The target is ureidoglycolate lyase from Betaproteobacteria.

Target sequence: MTATTLTSLTIEPLTRAAFAPFGDVIQADDSVRHFTINEGNTERYHDLARIDPGEDGRAIVSIFRGLPRALPFTVTMMERHPKASQAFIPLSGRPYLVVVADPASRPTVADLRVFLCRGDQGVNYARGVWHHPLLGLDAVSDFLIIDRAGPGENCDVVQMEAPGVIPALD

Starting binder sequence: PPKTPSQLREERLEVALAKLEEKYAAFKAKADLEDEDDAIDDFLYKDQIKTLKVFLAGVRALNQ

Folding the sequences together gives this model.
């Protein structure tokens, strides 16, 4: 028995500058330190993400196979991992969406940022950053995940009081 | 009348939650929580179930 007013969210391109409050962008580009190695045959784009599994955890690698999500999409919840960072590296070359918020407490719809990520851009959420679970686009897509195995609960989840809508792409 | 996309999302979440709770019950029946890997998996199951319940609550609110 509720009439929920839905806020339309703005989609912005993923850039390091815009994403900096939330974590790292994993992308090979000239803005990061990079070095020619292997007798000139390899370019190393160095130190792209700070992987943080927490003091009593270990970093583990998983693959998430995500079904594509339809737009418009209503964001009804956010989650965060208070014990560790979580990296998502696309393996399928397809675009996806990232929804994040930087408050220390329950995010509101006004706090949400939505990024359109290219299939050659990964992200690493810093410890405790609010985010929405995986939102792949177009087709089934695989992502390499680097996150934590360790003791204790590691997922805070909240329902949005006022949901936001990610509109269709043009 | 045909179901809306949001109503279909609710149904999928209900099925997913029921399946996850069934898998968790099966895990709990055989788990040794003094084993480190089983203790970690127990936390992961609990986190996933909590998350699906919040998803379901949000979608139900939209469909009322």
């Amino acid at each position: 028995m509720t009439a929920t007013t839905l806020t339309s969210l703005t989609i912005e391109p993923l850039t390091r500058a815009a994403f900096a409050p939330f974590g790292d962008v994993i992308q090979a580009d000239d803005s990061v330190r990079h070095f020619t190695i292997n007798e000139g045959n390899t370019e190393r784009y160095h130190d792209l993400a700070r992987i943080d599994p927490g003091e009593d955890g270990r970093a583990i690698v998983s693959i998430f196979r995500g079904l594509p999500r339809a737009l418009p999409f209503t964001v009804t919840m956010m989650e965060r991992h208070p014990k560790a960072s979580q990296a998502f590296i696309p393996l399928s070359g397809r675009p996806y969406l990232v929804v994040v918020a930087d408050p220390a407490s329950r995010p509101t719809v006004a706090d949400l940022r939505v990024f359109l990520c290219r299939g050659d851009q990964g992200v690493n959420y810093a410890r405790g950053v609010w985010h929405h679970p995986l939102l792949g686009l177009d087709a089934v897509s695989d992502f390499l995940i680097i996150d934590r195995a360790g003791p204790g609960e590691n997922c805070d989840v909240v329902q949005m009081e006022a949901p936001g809508v990610i509109p269709a792409l043009d | 009348p045909p179901k809306t996309p949001s109503q279909l999302r609710e149904e999928r979440l209900e099925v997913a939650l029921a399946k996850l709770e069934e898998k968790y019950a099966a895990f709990k029946a055989k788990a040794d929580l003094e084993d480190e890997d089983d203790a970690i998996d127990d936390f992961l199951y609990k986190d996933q179930i909590k998350t699906l319940k919040v998803f379901l609550a949000g979608v139900r609110a939209l469909n009322q």

Every structure here, and every gain, loss or tie in binding, was computed rather than measured.

## Candidate 1: position 43

One change was made to the binder: F to Y at position 43. The predicted outcome for binding was essentially no change. In the binder's second helix, F43 had packed against the target loop residues P151, G152 and E153, and Y43 did the same. The added hydroxyl apparently had little to offer, and the starting design remained the baseline.

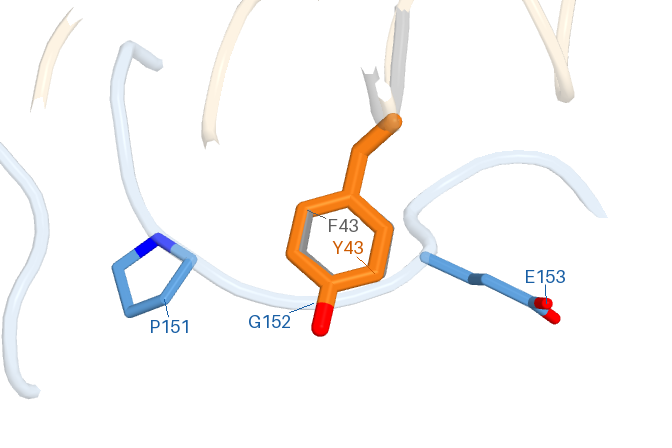
F to Y at position 43 beside target P151, G152 and E153, with the old side chain gray, the new one orange and target residues blue, as in all the close-ups. In every panel, a dashed line is a polar contact in that particular model; the discussion ignores those that don't recur across predictions.

## Candidate 2: positions 37, 40, 43 and 64

Carrying D to L at position 37, I to Y at 40, F to S at 43 and Q to W at 64, the binder was predicted to attach less firmly. In the baseline, D37 grazed target R58, I40 packed on target A149 and G150, F43 covered the adjoining loop, and Q64 hydrogen-bonded to the backbone of target M1. No reliable bound arrangement emerged for the candidate, so the loss could not be traced to any one mutation.

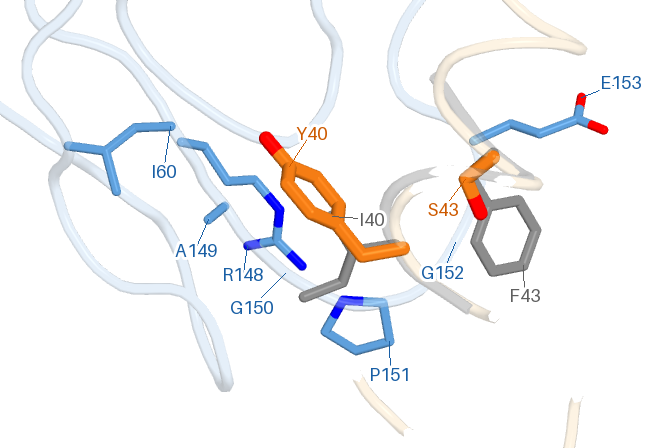
I to Y at position 40 and F to S at 43, near target R148 through E153.

## Candidate 3: positions 43 and 55

F to W at position 43 with F to V at 55 seemed to diminish predicted affinity. The binder's F55 had rested against target M77, H132 and P133. Valine may have been too short to fill that space, or tryptophan awkward against the loop, but the candidate's placement was too uncertain to tell.

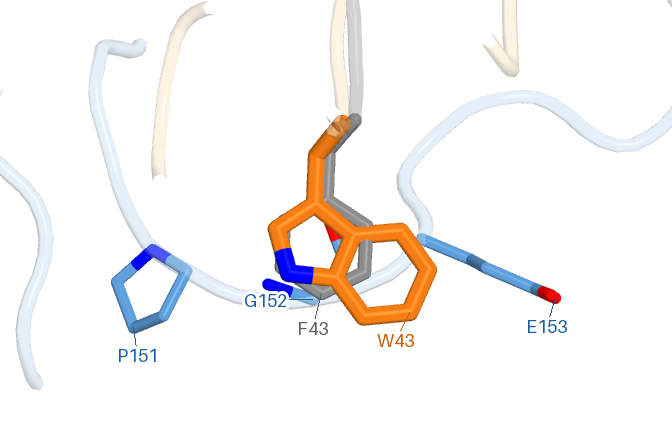
F to W at position 43, beside target P151, G152 and E153.

## Candidate 4: positions 9, 47, 50 and 55

The binder received R to T at position 9, D to I at 47, K to L at 50 and F to W at 55. The predicted result was a decline in binding. Its R9, D47 and K50 had hydrogen-bonded to the target backbone at T74, N154 and C155, respectively. Isoleucine and leucine side chains cannot make such bonds, which may have mattered. With no dependable model of the complex, the effect of each mutation, including the larger ring at 55, remained unknown.

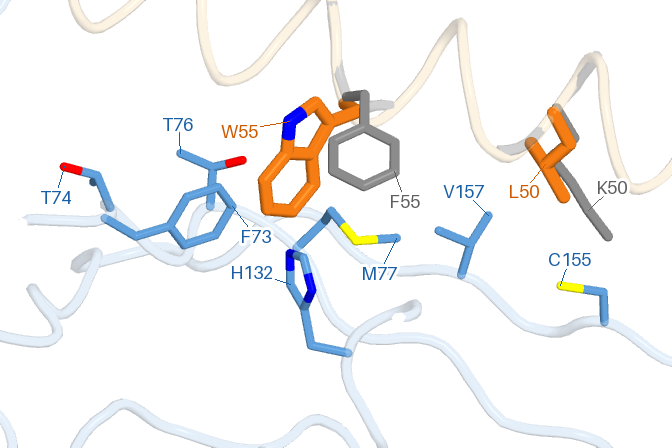
F to W at position 55 and K to L at 50, laid onto the earlier design's pose, with target M77, H132, C155 and V157 among the residues drawn.

## Candidate 5: position 9

With R to Y at position 9, the binder was expected to hold the target less firmly. R9, in the first helix, had packed on target F73 and bonded to the T74 backbone, despite lying near the like-charged target R69. Tyrosine removed that repulsion, but its rigid ring may have fitted poorly. The new contacts could not be modelled with confidence.

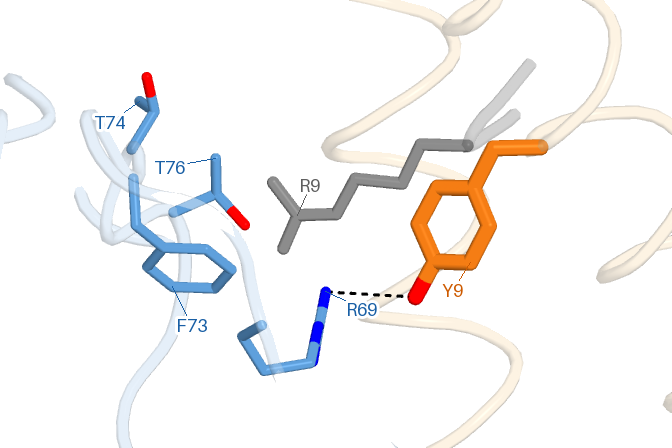
R to Y at position 9, near target R69, F73, T74 and T76.

## Candidate 6: position 54

V to L at position 54 appeared to lower predicted affinity. The binder's V54 had sat against the target strand formed by V157, V158 and Q159. Leucine is just as hydrophobic but longer and differently branched, so a snug fit may have been disturbed, although no trustworthy bound structure was available to show it.

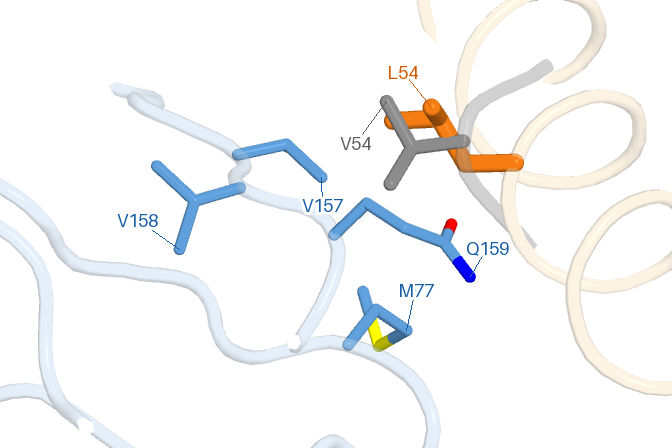
V to L at position 54, beside target M77, V157, V158 and Q159.

## Candidate 7: position 6

A single mutation was made: S to E at position 6. The computed outcome for binding was an improvement. S6, in the binder's first helix, had made no consistent contact, whereas E6 hydrogen-bonded to target T74. Glutamate's longer reach and hydrogen-bond-accepting carboxylate probably explained the gain. This candidate became the baseline.

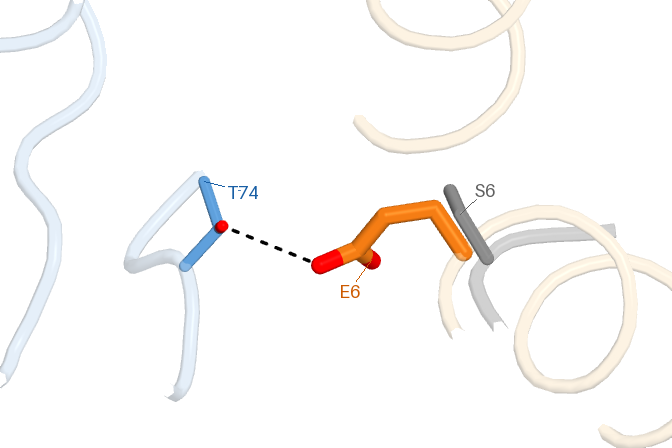
S to E at position 6, beside target T74.

## Candidate 8: positions 6, 43, 47 and 57

Carrying E to K at position 6, F to V at 43, D to E at 47 and A to L at 57, the binder was predicted to attach less firmly. K6 lost the bond to target T74, and V43 reached only E153 of the target loop. The binder's I40 also lost its packing on target A149, as did K50 on target V157. E47 kept the contacts of D47 and added a bond to the target's C155 backbone, while L57, like alanine, only brushed target Q159. The losses presumably outweighed the extra bond.

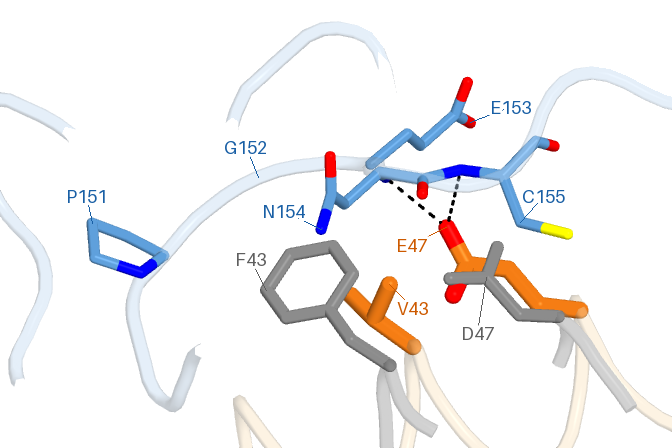
D to E at position 47 and F to V at 43, along target P151 through C155.

## Candidate 9: positions 43 and 58

F to N at position 43 with G to Q at 58 seemed to diminish predicted affinity sharply. Asparagine removed the ring that had covered the target loop. The binder's G58 had lain just within reach of target T76 and Q159, so glutamine may have been crowded there. No convincing complex was obtained, and either mutation could have been responsible.

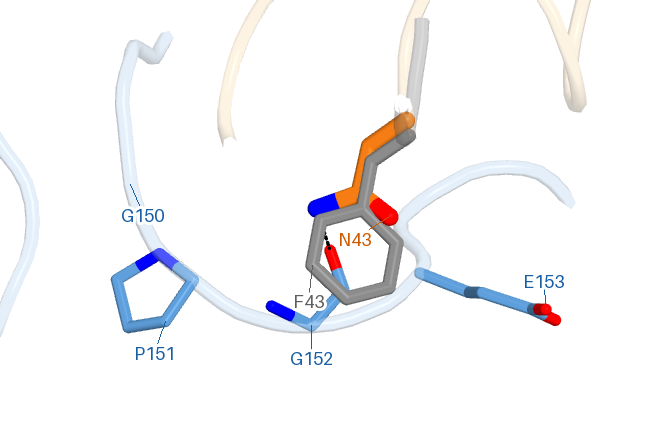
F to N at position 43, near target G150 through E153.

## Candidate 10: position 6

The binder was changed from E to K at position 6 alone. The predicted outcome was a decline in binding. Lysine reversed the charge and could not accept a hydrogen bond from target T74. Its placement was uncertain, but the result supported a preference for glutamate and suggested that this mutation had contributed to the decline in candidate 8.

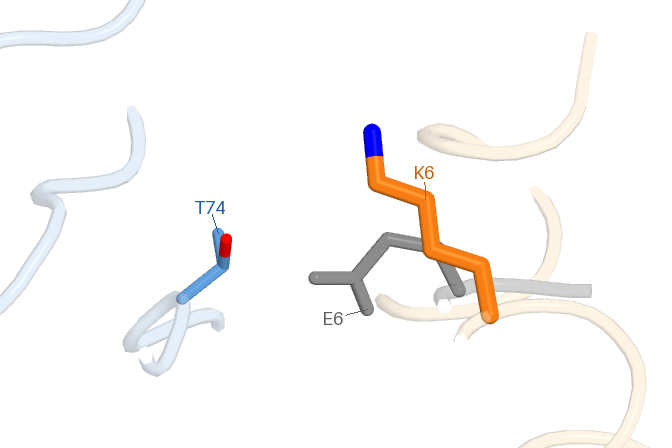
E to K at position 6, beside target T74.

## Candidate 11: positions 55 and 61

With F to W at position 55 and A to E at 61, the binder was expected to attach more firmly. W55 packed on the same target residues as phenylalanine, M77, H132 and P133, but with a broader ring. E61 hydrogen-bonded to target Q159, which alanine had only skimmed. Meanwhile, the binder's R9 lost its bond to the target's T74 backbone, and L62 lost its packing on target T76.

Either mutation could have supplied the gain, and both entered the baseline. W55 had also appeared in candidate 4, a reminder that a losing combination need not rule out each of its members.

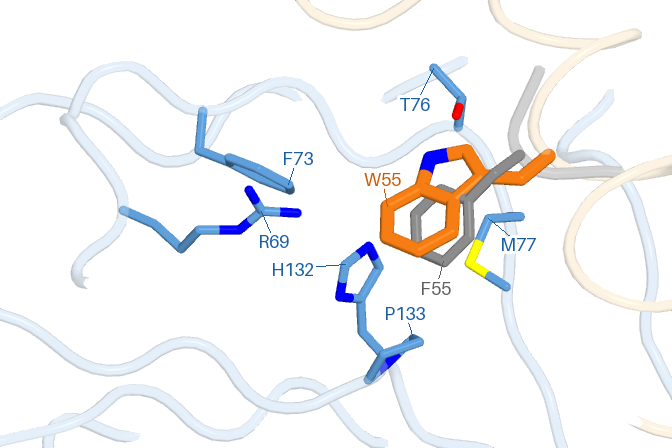
F to W at position 55, with target M77, H132 and P133 among its neighbors.

## Candidate 12: position 51

T to V at position 51 seemed to enhance predicted affinity. The binder's T51 had made only glancing contact with target M77, E79, C155 and V157, whereas V51 packed on V157. Replacing a hydroxyl with a methyl group kept the shape and probably suited this largely nonpolar spot. A salt bridge between binder D37 and target R58 disappeared, but the candidate still became the baseline.

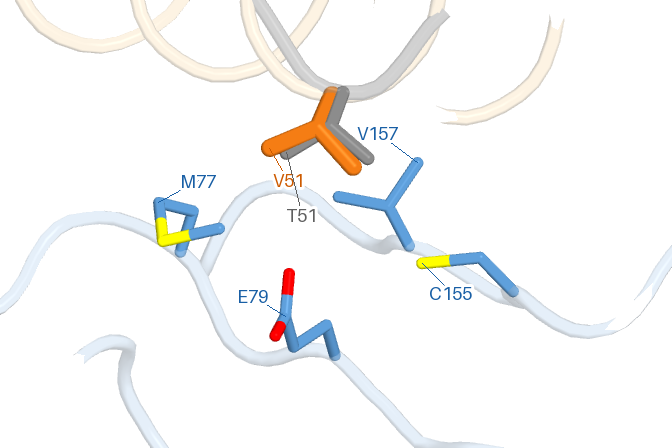
T to V at position 51, among target M77, E79, C155 and V157.

## Candidate 13: position 44

One mutation was introduced: L to H at position 44. The computed outcome was little or no change in binding. Neither side chain made a lasting contact with the target, which likely explained the indifference. The baseline kept leucine.

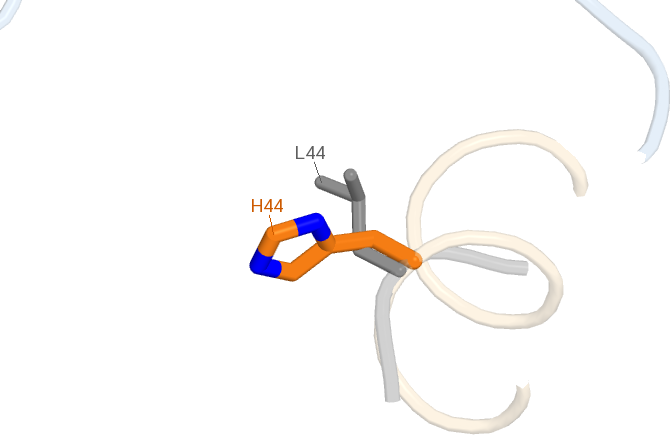
L to H at position 44, with no target residue close enough to be drawn.

## Candidate 14: position 58

Carrying G to A at position 58, the binder was predicted to attach about as firmly as before. Glycine had only grazed target Q159, while alanine packed on both T76 and Q159. There was evidently room for a methyl group, but the added contact brought no clear benefit, and glycine stayed.

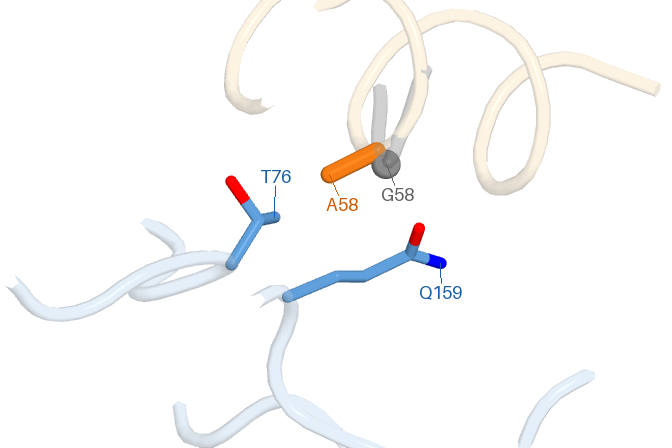
G to A at position 58, beside target T76 and Q159.

## Candidate 15: positions 9, 10, 43 and 48

Together, R to D at position 9, E to Q at 10, F to T at 43 and Q to R at 48 appeared to raise predicted affinity. D9 gave up packing on target F73 but replaced the repulsion from target R69 with a salt bridge. R48 formed a salt bridge with target E79, where glutamine had made no regular contact. Position 10 stayed clear of the target, and T43 retained only the packing on target E153. Elsewhere, the binder's L62 regained target T76, while D47 lost its bond to the target's N154 backbone.

Better charge matching was the likeliest explanation, though no mutation was tested alone. The ring at 43 was dispensable in this setting, and all four mutations joined the baseline.

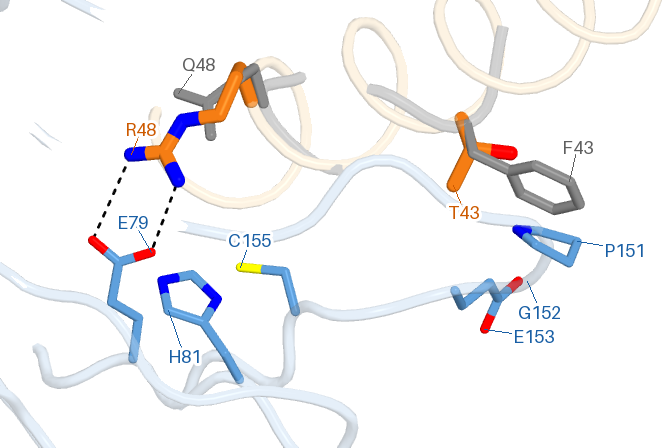
F to T at position 43 and Q to R at 48, near target E79, H81, P151 through E153 and C155.

## Candidate 16: position 54

The binder was changed from V to W at position 54. The predicted outcome was a steep decline in binding. W54 still packed on target V157, V158 and Q159, but binder V51 lost its packing on V157 and binder E61 its bond to Q159. Binder D47 did recover its bond to the target's N154 backbone. The bulky ring probably displaced the helix, consistent with the earlier result for leucine. The baseline kept valine.

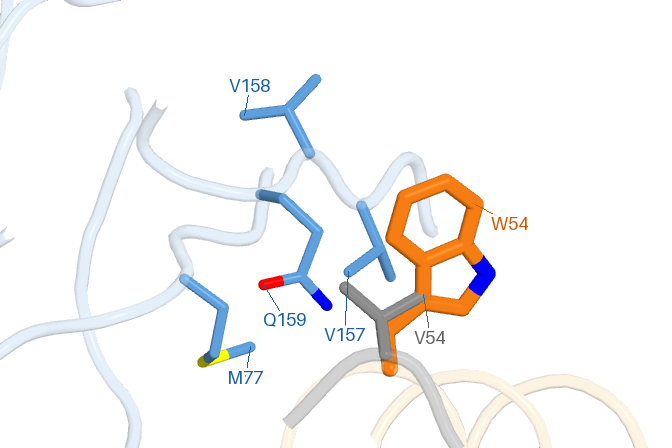
V to W at position 54, beside target M77, V157, V158 and Q159.

## What the predictions favored

Candidate 15 was the best overall, with a confidently modelled interface and far better predicted binding than the starting design.

Final binder sequence: PPKTPEQLDQERLEVALAKLEEKYAAFKAKADLEDEDDAIDDTLYKDRIKVLKVWLAGVRELNQ

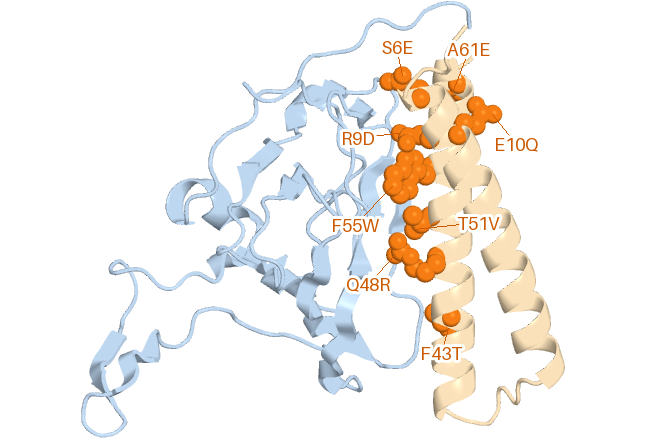
The whole final complex, with the target pale blue, the binder pale orange and side chains that differ from the start shown as orange spheres.

The predictions favored a closely fitted hydrophobic center on the binder's second helix: valines at 51 and 54 against the target's V157 to Q159 strand, and a large aromatic at 55 against target M77, H132 and P133. Around it, binder I40, D47, K50 and L62 held contacts with target G150, C155, V157, T74 and T76, though none was varied alone.

At the edges, they favored complementary polar side chains, most clearly glutamate at 6 for target T74. Aspartate at 9 for target R69, arginine at 48 for target E79 and glutamate at 61 for target Q159 were supported only in combinations. Position 43 did not always need a ring, and histidine at 44 or alanine at 58 made little difference. The substitutions to avoid, by these predictions, were lysine at 6, tyrosine at 9 and, above all, side chains larger than valine at 54.